Side-chain replacements in a nanobody against a YcgL domain

The target was the YcgL domain-containing protein GP5015_1015, from unclassified Gammaproteobacteria; the sequence used may be one domain of it. Its site combined helix, strand and loop residues, with hydrophobic side chains lying alongside polar ones.

Target sequence: MQCFVYKSSKKQDMYIYLVEKDQFDCIPEVLREKFGTPIFALEFEFTEGRTLAKEDPATVRQNLETQGFHLQMPDDLDVAGPIDSKYH

The binder was a nanobody (VHH) of 124 residues, numbered sequentially here rather than by an antibody scheme.

Starting design: QVQLQESGGGLVQAGGSLRLSCAASGRTSSLKTMGWFRQAPGKEREFVAAIYLGLDVTYDADSVKGRFAISRDNAKNTVYLQMNSLKPEDTAVYYCAAARNYIPPYLLGLYDYWGQGTQVTVSS

Backbone model:
């Protein structure tokens, strides 16, 4: 599946993953408000063998399939950046 | 491997107040969303309120807005539902639920763990 990643304008190292570019309507308004204006960061193909830095890829895929988004929180909540390494 | 235990239910007069508690035990550090649902006899289980634990942000159903408030203790393992201005229509079994992800809180199918429920009865 195609995956679209956005950075938070309000919180460092906070990310949203989407299955459809710019489709934020699936995200509850209180979360959108905390996230602030989304800053498009990157697009990648989420293949079954794909790894992520500190997120479980199966969990991210499931969230994208079931709710249309995945929220990744900063390191003080045991999270990391959306990709485990640059261009992997 | 998370257990949820509700408490604080009971019989109360209309206009009165109750505070429900939900104690979480087990691998609670993985929890991201906690919420309250209720089910009246003959009705579907409905969303009441939720809190996003990592953000301390709450979300309330319109039917209880201004009357009910979800909160948590500074200890992360317990959430509360403060219920004020209770009406007979609030009579239901109240269920605590928890999820390991930040989810749309009104989607009951996305919660990973459920309590057994606590009865709230509001008499006229």
């Amino acid at each position: 599946m195609q995956c679209f990643v956005y950075k938070s304008s309000k919180k460092q190292d906070m990310y949203i993953y989407l299955v459809e570019k710019d489709q934020f309507d699936c995200i509850p308004e209180v979360l959108r408000e905390k996230f602030g204006t989304p800053i498009f960061a990157l697009e990648f193909e989420f293949t079954e063998g794909r790894t992520l830095a500190k997120e479980d890829p199966a969990t991210v895929r499931q969230n994208l399939e079931t709710q249309g988004f995945h929220l990744q929180m900063p390191d003080d909540l045991d999270v990391a950046g959306p990709i485990d390494s640059k261009y992997h | 491997q998370v257990q949820l235990q509700e408490s604080g239910g009971g019989l109360v007069q209309a206009g009165g107040s109750l505070r429900l508690s939900c104690a979480a035990s087990g691998r609670t550090s993985s929890l991201k969303t906690m919420g309250w649902f209720r089910q009246a006899p003959g009705k579907e289980r409905e969303f009441v309120a939720a809190i996003y634990l990592g953000l301390d942000v709450t979300y309330d159903a319109d039917s209880v807005k201004g009357r009910f408030a979800i909160s948590r203790d500074n200890a992360k393992n317990t959430v509360y539902l403060q219920m004020n201005s209770l009406k007979p229509e609030d009579t239901a079994v109240y269920y605590c639920a928890a999820a390991r992800n930040y989810i749309p809180p009104y989607l009951l199918g996305l919660y990973d763990y459920w309590g057994q429920g606590t009865q709230v009865t509001v008499s006229s």

At the start, the binder's CDR2 loop placed Tyr52 against target Val30 and Leu31, Leu55 against Met73, Val57 against Val30 and Lys34, and Tyr59 against Val30. In CDR3, Asn101 hydrogen-bonded to target Asn63, Tyr102 met Leu71 and Met73 and made a backbone hydrogen bond to Gln67, and Pro104 rested on Pro28, Gln67 and Phe69.

Every structure and outcome here came from computational prediction, and none from an experiment. A script chose the replacements, all in the binder, and each variant was built on and compared with the best design so far.

The first variant combined L55I with L110H and ranked lower than the starting design. Ile55 in CDR2 kept leucine's contact with target Met73 and also reached Lys34. In CDR3, His110 settled against target Thr66 and Gln67, which leucine had only grazed. Both positions touched more of the target, so the contacts did not explain the decline.

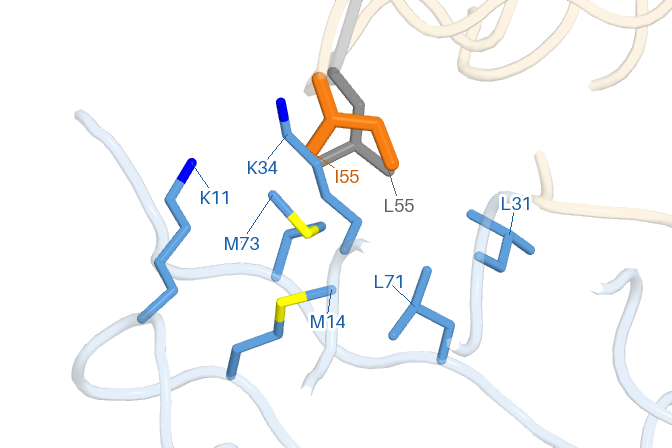
L55I near target Leu31, Lys34, Leu71 and Met73, with the old side chain in gray, the new one in orange and the target's residues in blue. In every panel, a dashed line is a polar contact in that particular model; the text goes by what most predictions agree on, which may be fewer bonds.

With Y102V and P105F, both in CDR3, predicted affinity increased. Val102 gave up tyrosine's contact with target Met73 but met Leu31, while keeping Leu71 and the backbone hydrogen bond to Gln67. Phe105 lay against target Pro28, which proline had hardly reached. Elsewhere, binder Leu55 gained target Lys34, and binder Tyr52 and Tyr59 lost Val30. A compact aliphatic group plausibly suited the target's leucines, and aromatic rings often stack well on proline, but the two contributions could not be separated. Both replacements were carried forward.

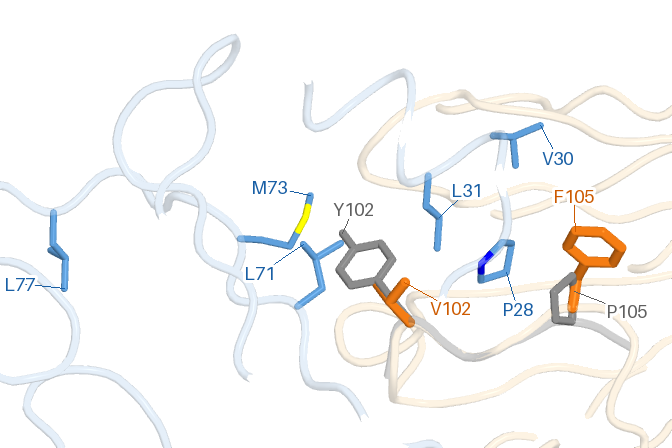
Y102V and P105F, shown with target Pro28, Val30, Leu31, Leu71 and Met73.

Next came V102Y with F105G, and the predicted effect was negative. Tyr102 returned to target Met73 and left Leu31, while Gly105, having no side chain, made no lasting contact where phenylalanine had covered Pro28. The CDR2 contacts also reverted to their starting pattern. Undoing the earlier packing gains probably accounted for the loss, and the best design so far kept Val102 and Phe105.

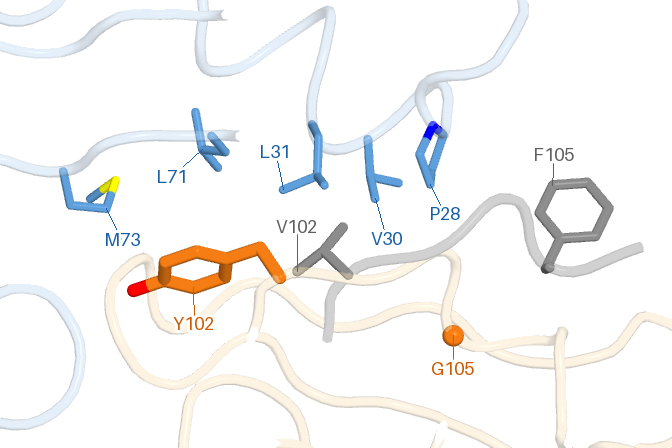
V102Y and F105G beside target Pro28, Val30, Leu31, Leu71 and Met73.

The variant carrying V102R and L110Y ranked far worse. No reliable binding arrangement was predicted, so its contacts could not be read. Valine had sat against target Leu31 and Leu71, an unpromising place for a long, charged arginine. Tyrosine also added bulk where Leu110 had skimmed target Thr66 and Gln67, and either change could have been responsible.

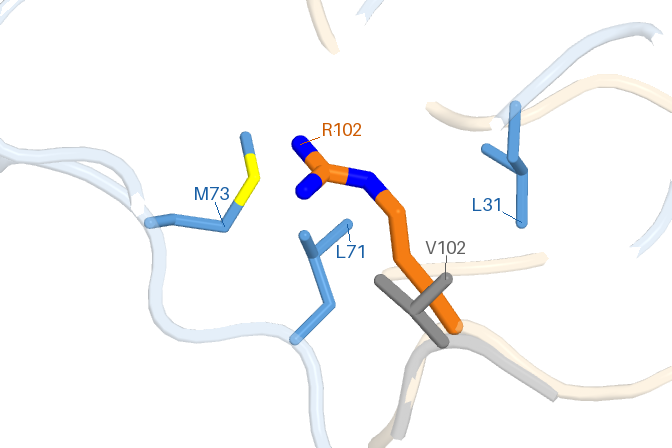
V102R laid onto the earlier design's pose, near target Leu31, Leu71 and Met73.

V57T in CDR2 and P104T in CDR3 together ranked higher. Threonine has nearly the shape of valine, and Thr57 kept the contacts with target Val30 and Lys34 while offering a hydroxyl that may suit a spot beside lysine. Thr104 lost proline's packing on target Pro28, Gln67 and Phe69 but formed a backbone hydrogen bond to Gln67. Unlike proline, threonine has a backbone NH, which may have mattered here. Binder Tyr59 regained target Val30, and binder Leu55 left Lys34. This variant became the best design so far.

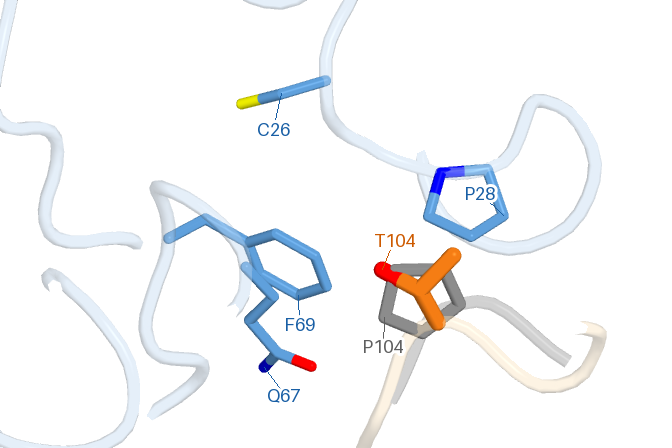
P104T with target Cys26, Pro28, Gln67 and Phe69.

Predicted affinity fell steeply with I103M and T104S. The complex could not be modelled with confidence. In the parent, Ile103 had only brushed target Gln67 and Phe69, and Thr104 had hydrogen-bonded to Gln67 through the backbone. Both replacements removed a branch at the beta carbon, so a more flexible CDR3 was one possible explanation.

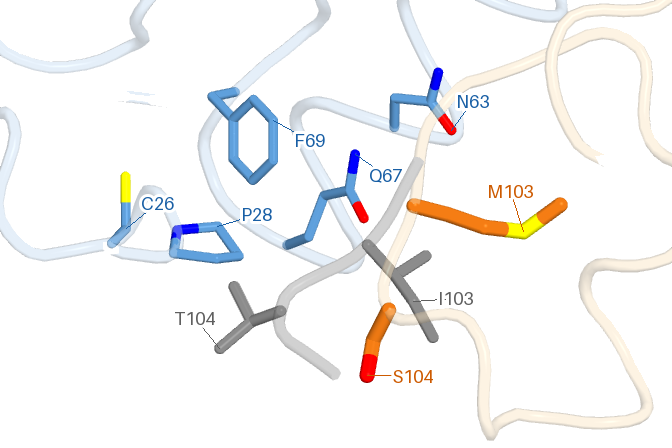
T104S and I103M among target Cys26, Pro28, Asn63, Gln67 and Phe69.

Pairing N101Y with T104D had a strongly negative predicted effect. Again no dependable pose emerged. The small Asn101 had rested against target Asn63, where a tyrosine ring might have been too large. Aspartate, replacing the threonine bonded to target Gln67, would have brought a charge close to the nonpolar Pro28 and Phe69. Neither idea was tested alone.

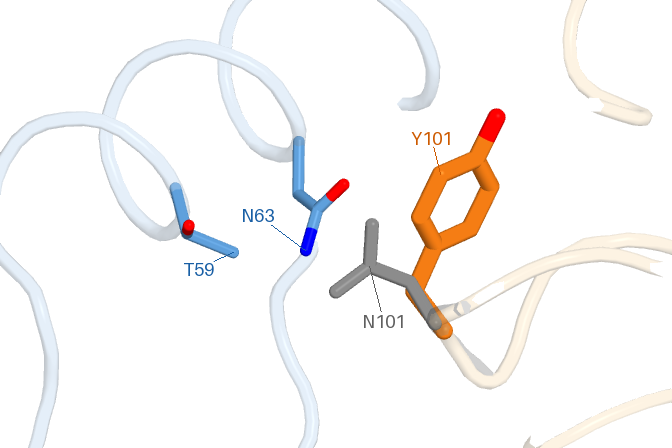
N101Y superimposed on the earlier design's pose, beside target Thr59 and Asn63.

A variant with Y59S and T104Y ranked lower. Ser59 in CDR2 still touched target Val30, although serine offers much less surface than tyrosine. Tyr104 retained the backbone hydrogen bond to target Gln67 and extended to Cys26 and Pro28. Meanwhile binder Phe105 picked up target Val30, and binder Val102 lost Leu31. The large ring may have shifted the loop unfavorably, or the smaller residue at 59 may have carried the cost.

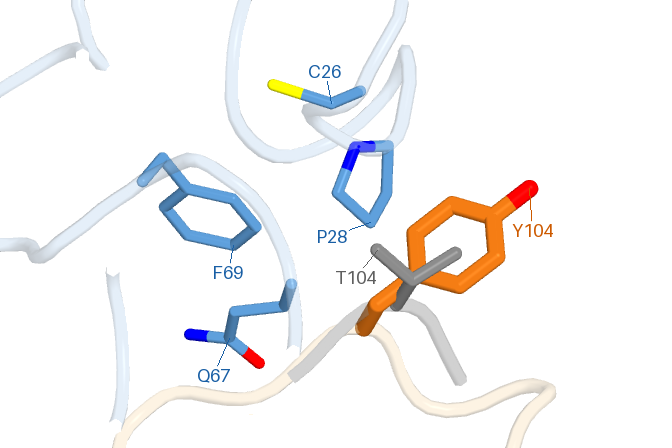
T104Y next to target Cys26, Pro28, Gln67 and Phe69.

For T104I with L107R, both in CDR3, the predicted effect was positive. Ile104 kept threonine's backbone hydrogen bond to target Gln67 and added packing against Pro28, Gln67 and Phe69. It thus united the nonpolar contacts once made by proline with the bond made by threonine. Arg107 lightly touched target Thr66, whereas leucine had made no persistent contact. The contacts pointed to isoleucine as the likelier source of the gain, without isolating it. Both were kept in the best design so far.

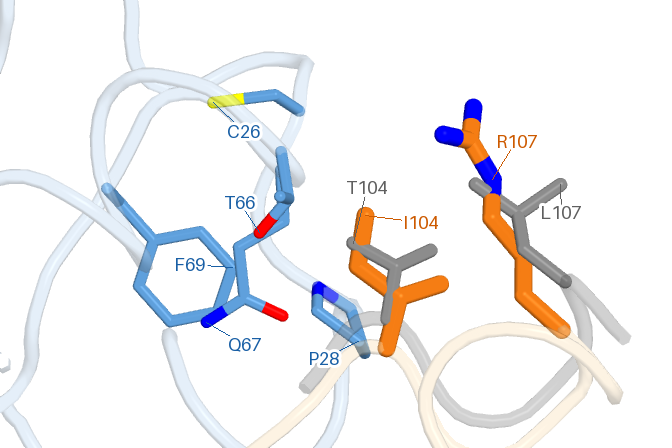
T104I and L107R, shown with target Cys26, Pro28, Thr66, Gln67 and Phe69.

Y52W combined with I104T ranked much lower. Trp52 in CDR2 spread over target Pro28, Val30 and Leu31, where tyrosine had met only Leu31. Thr104 held on to Pro28 and the backbone bond but lost the packing on Gln67 and Phe69. The pose shifted: binder Val102 left target Leu31 and Phe105 left Pro28, while binder Leu110 came against Gln67. Since threonine had been tolerated at 104 earlier, the bulky tryptophan may have added to the loss by displacing CDR3 from the same target residues.

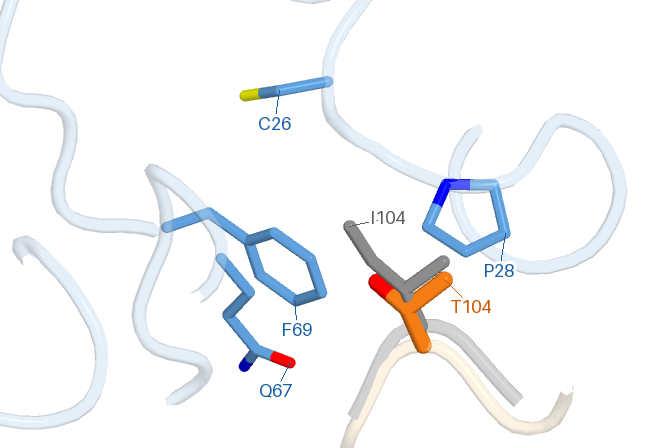
I104T near target Cys26, Pro28, Gln67 and Phe69.

With L55T and I103V, predicted affinity decreased sharply. The prediction gave no trustworthy placement of the binder. Both replacements shortened hydrophobic side chains: Leu55 had lain against target Met73, and Ile103 had been at the fringe of Gln67 and Phe69. Lost packing on methionine or weaker support for CDR3 were both plausible causes.

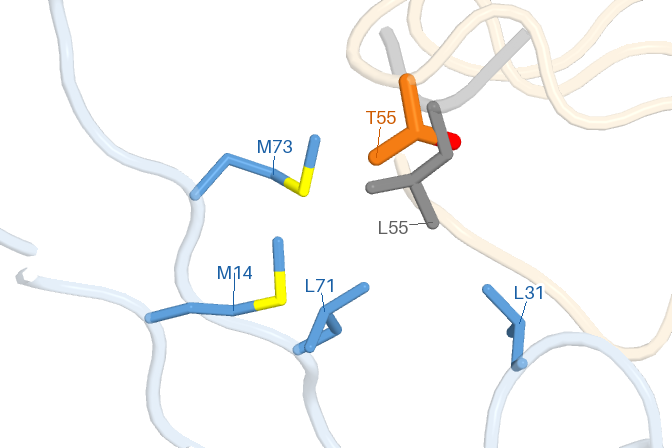
L55T with target Met14, Leu31, Leu71 and Met73.

L55T was then paired with G26K, and this variant ranked far worse. Binder position 26, in CDR1, made no steady contact as either glycine or lysine. Thr55 met target Lys34 instead of Met73, and binder Thr57 lost its own contact with Lys34. Two large declines sharing L55T suggested that a short, polar side chain served poorly here, although replacing a glycine can also alter a loop without touching the target.

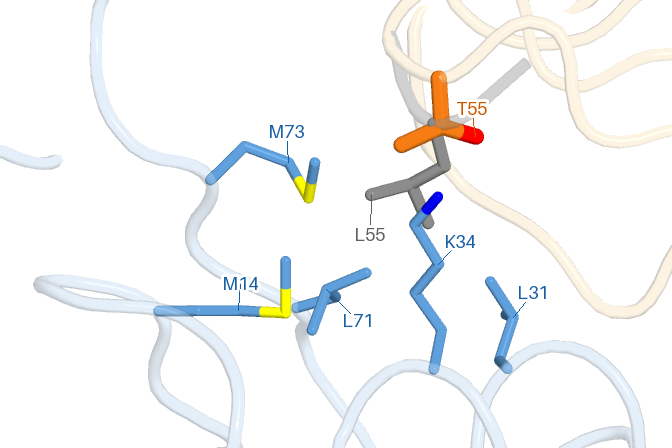
L55T beside target Met14, Leu31, Lys34, Leu71 and Met73.

The predicted effect of Y52H and T57I, both in CDR2, was strongly negative. There was no credible pose to inspect. Histidine put a smaller, more polar ring where tyrosine had met target Leu31, and isoleucine enlarged the residue lying against Val30 and Lys34. Either might have spoiled the fit against this helical part of the target.

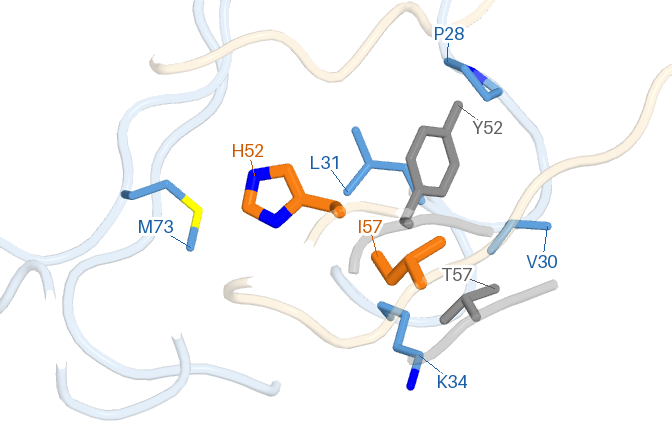
T57I and Y52H among target Pro28, Val30, Leu31, Lys34 and Met73.

T58L with F105R ranked far below the best design so far. The binder's position on the target was left uncertain. Thr58 in CDR2 had made only glancing contact with target Val30, whereas Phe105 had covered Pro28. Exchanging that ring for a flexible, charged side chain seemed the more direct disturbance, but an effect of leucine on CDR2 could not be excluded.

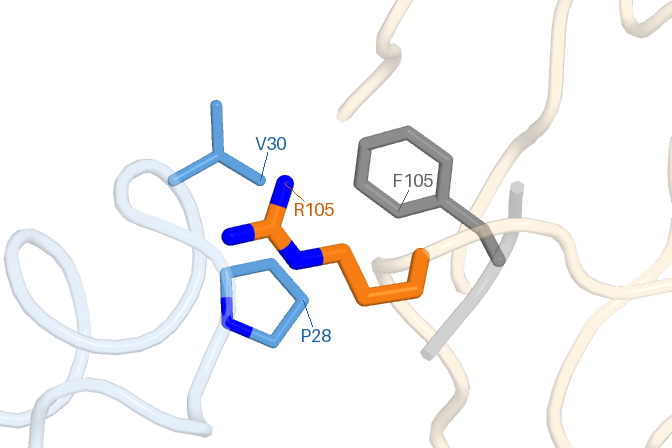
F105R laid onto the earlier design's pose, near target Pro28 and Val30.

Restoring two starting residues through V102Y and I104P decreased predicted affinity. Tyr102 again traded target Leu31 for Met73, keeping Leu71 and its backbone bond to Gln67. Pro104 still touched target Gln67 and Phe69 but lost Pro28 and the backbone hydrogen bond. Phe105 was present throughout, so it could not by itself make up for the changes at 102 and 104.

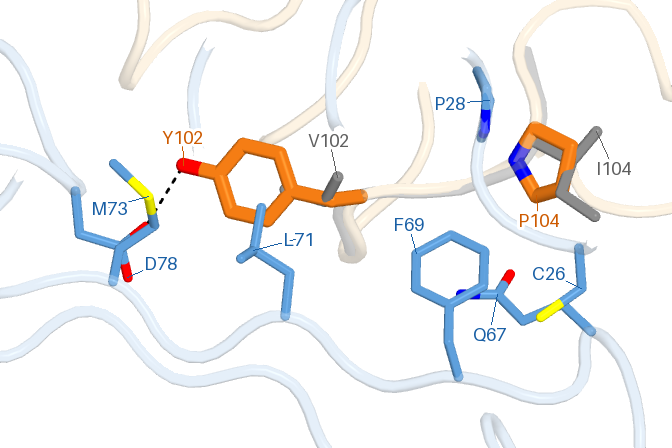
V102Y and I104P with target Cys26, Pro28, Gln67, Phe69, Leu71 and Met73.

A variant bearing S29Y and I104Y ranked much worse. Binder position 29, in CDR1, had no stable target contact before or after. Tyr104 kept target Pro28 and the backbone bond to Gln67 and reached Cys26, but gave up isoleucine's packing on Gln67 and Phe69. Binder Phe105 also gained target Val30. Both variants with Tyr104 had declined, suggesting that reaching Cys26 did not repay the extra bulk, though each carried a second replacement.

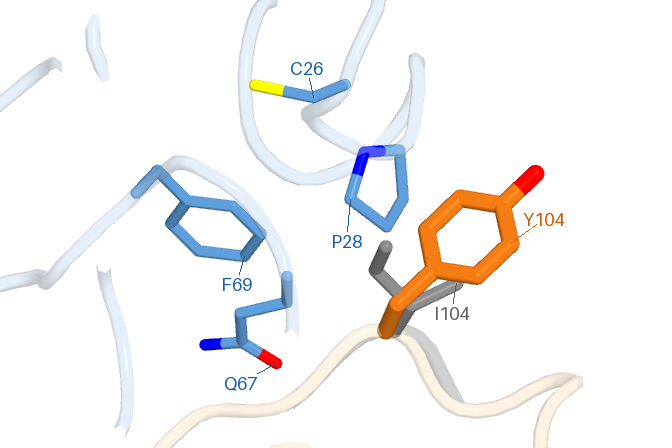
I104Y beside target Cys26, Pro28, Gln67 and Phe69.

The best design overall was the one obtained with T104I and L107R. It differed from the start by V57T, Y102V, P104I, P105F and L107R, ranked far higher, and had a confidently predicted interface.

Final design: QVQLQESGGGLVQAGGSLRLSCAASGRTSSLKTMGWFRQAPGKEREFVAAIYLGLDTTYDADSVKGRFAISRDNAKNTVYLQMNSLKPEDTAVYYCAAARNVIIFYRLGLYDYWGQGTQVTVSS

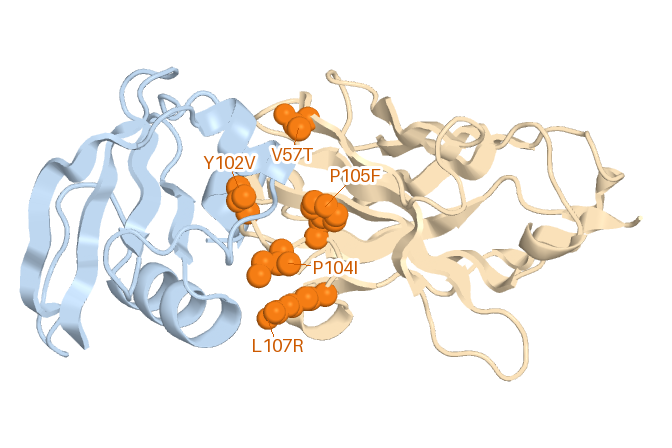
The whole final complex, with the target in pale blue, the binder in pale orange and the side chains that differ from the start as orange spheres.

For this target, the predictions favored compact, branched hydrophobic residues at the center of CDR3: binder Val102 against target Leu31 and Leu71, and binder Ile104 against target Pro28, Gln67 and Phe69, each with a backbone hydrogen bond to Gln67. They also favored an aromatic ring at binder 105 over target Pro28, and retaining the small, polar Asn101 beside target Asn63. In CDR2, the preferred arrangement had Tyr52 on target Leu31, the hydrophobic Leu55 on Met73, the small Thr57 on Val30 and Lys34, and Tyr59 on Val30.

The predictions argued against charged residues at binder 102, 104 or 105, tyrosine at 101 or 104, threonine at 55, and the tested changes to Tyr52 and Ile103. Because replacements always came in pairs, these preferences remained inferences. Added contacts alone were a poor guide, and the top-ranked design was the one that combined close nonpolar packing with backbone hydrogen bonding to target Gln67 from both 102 and 104.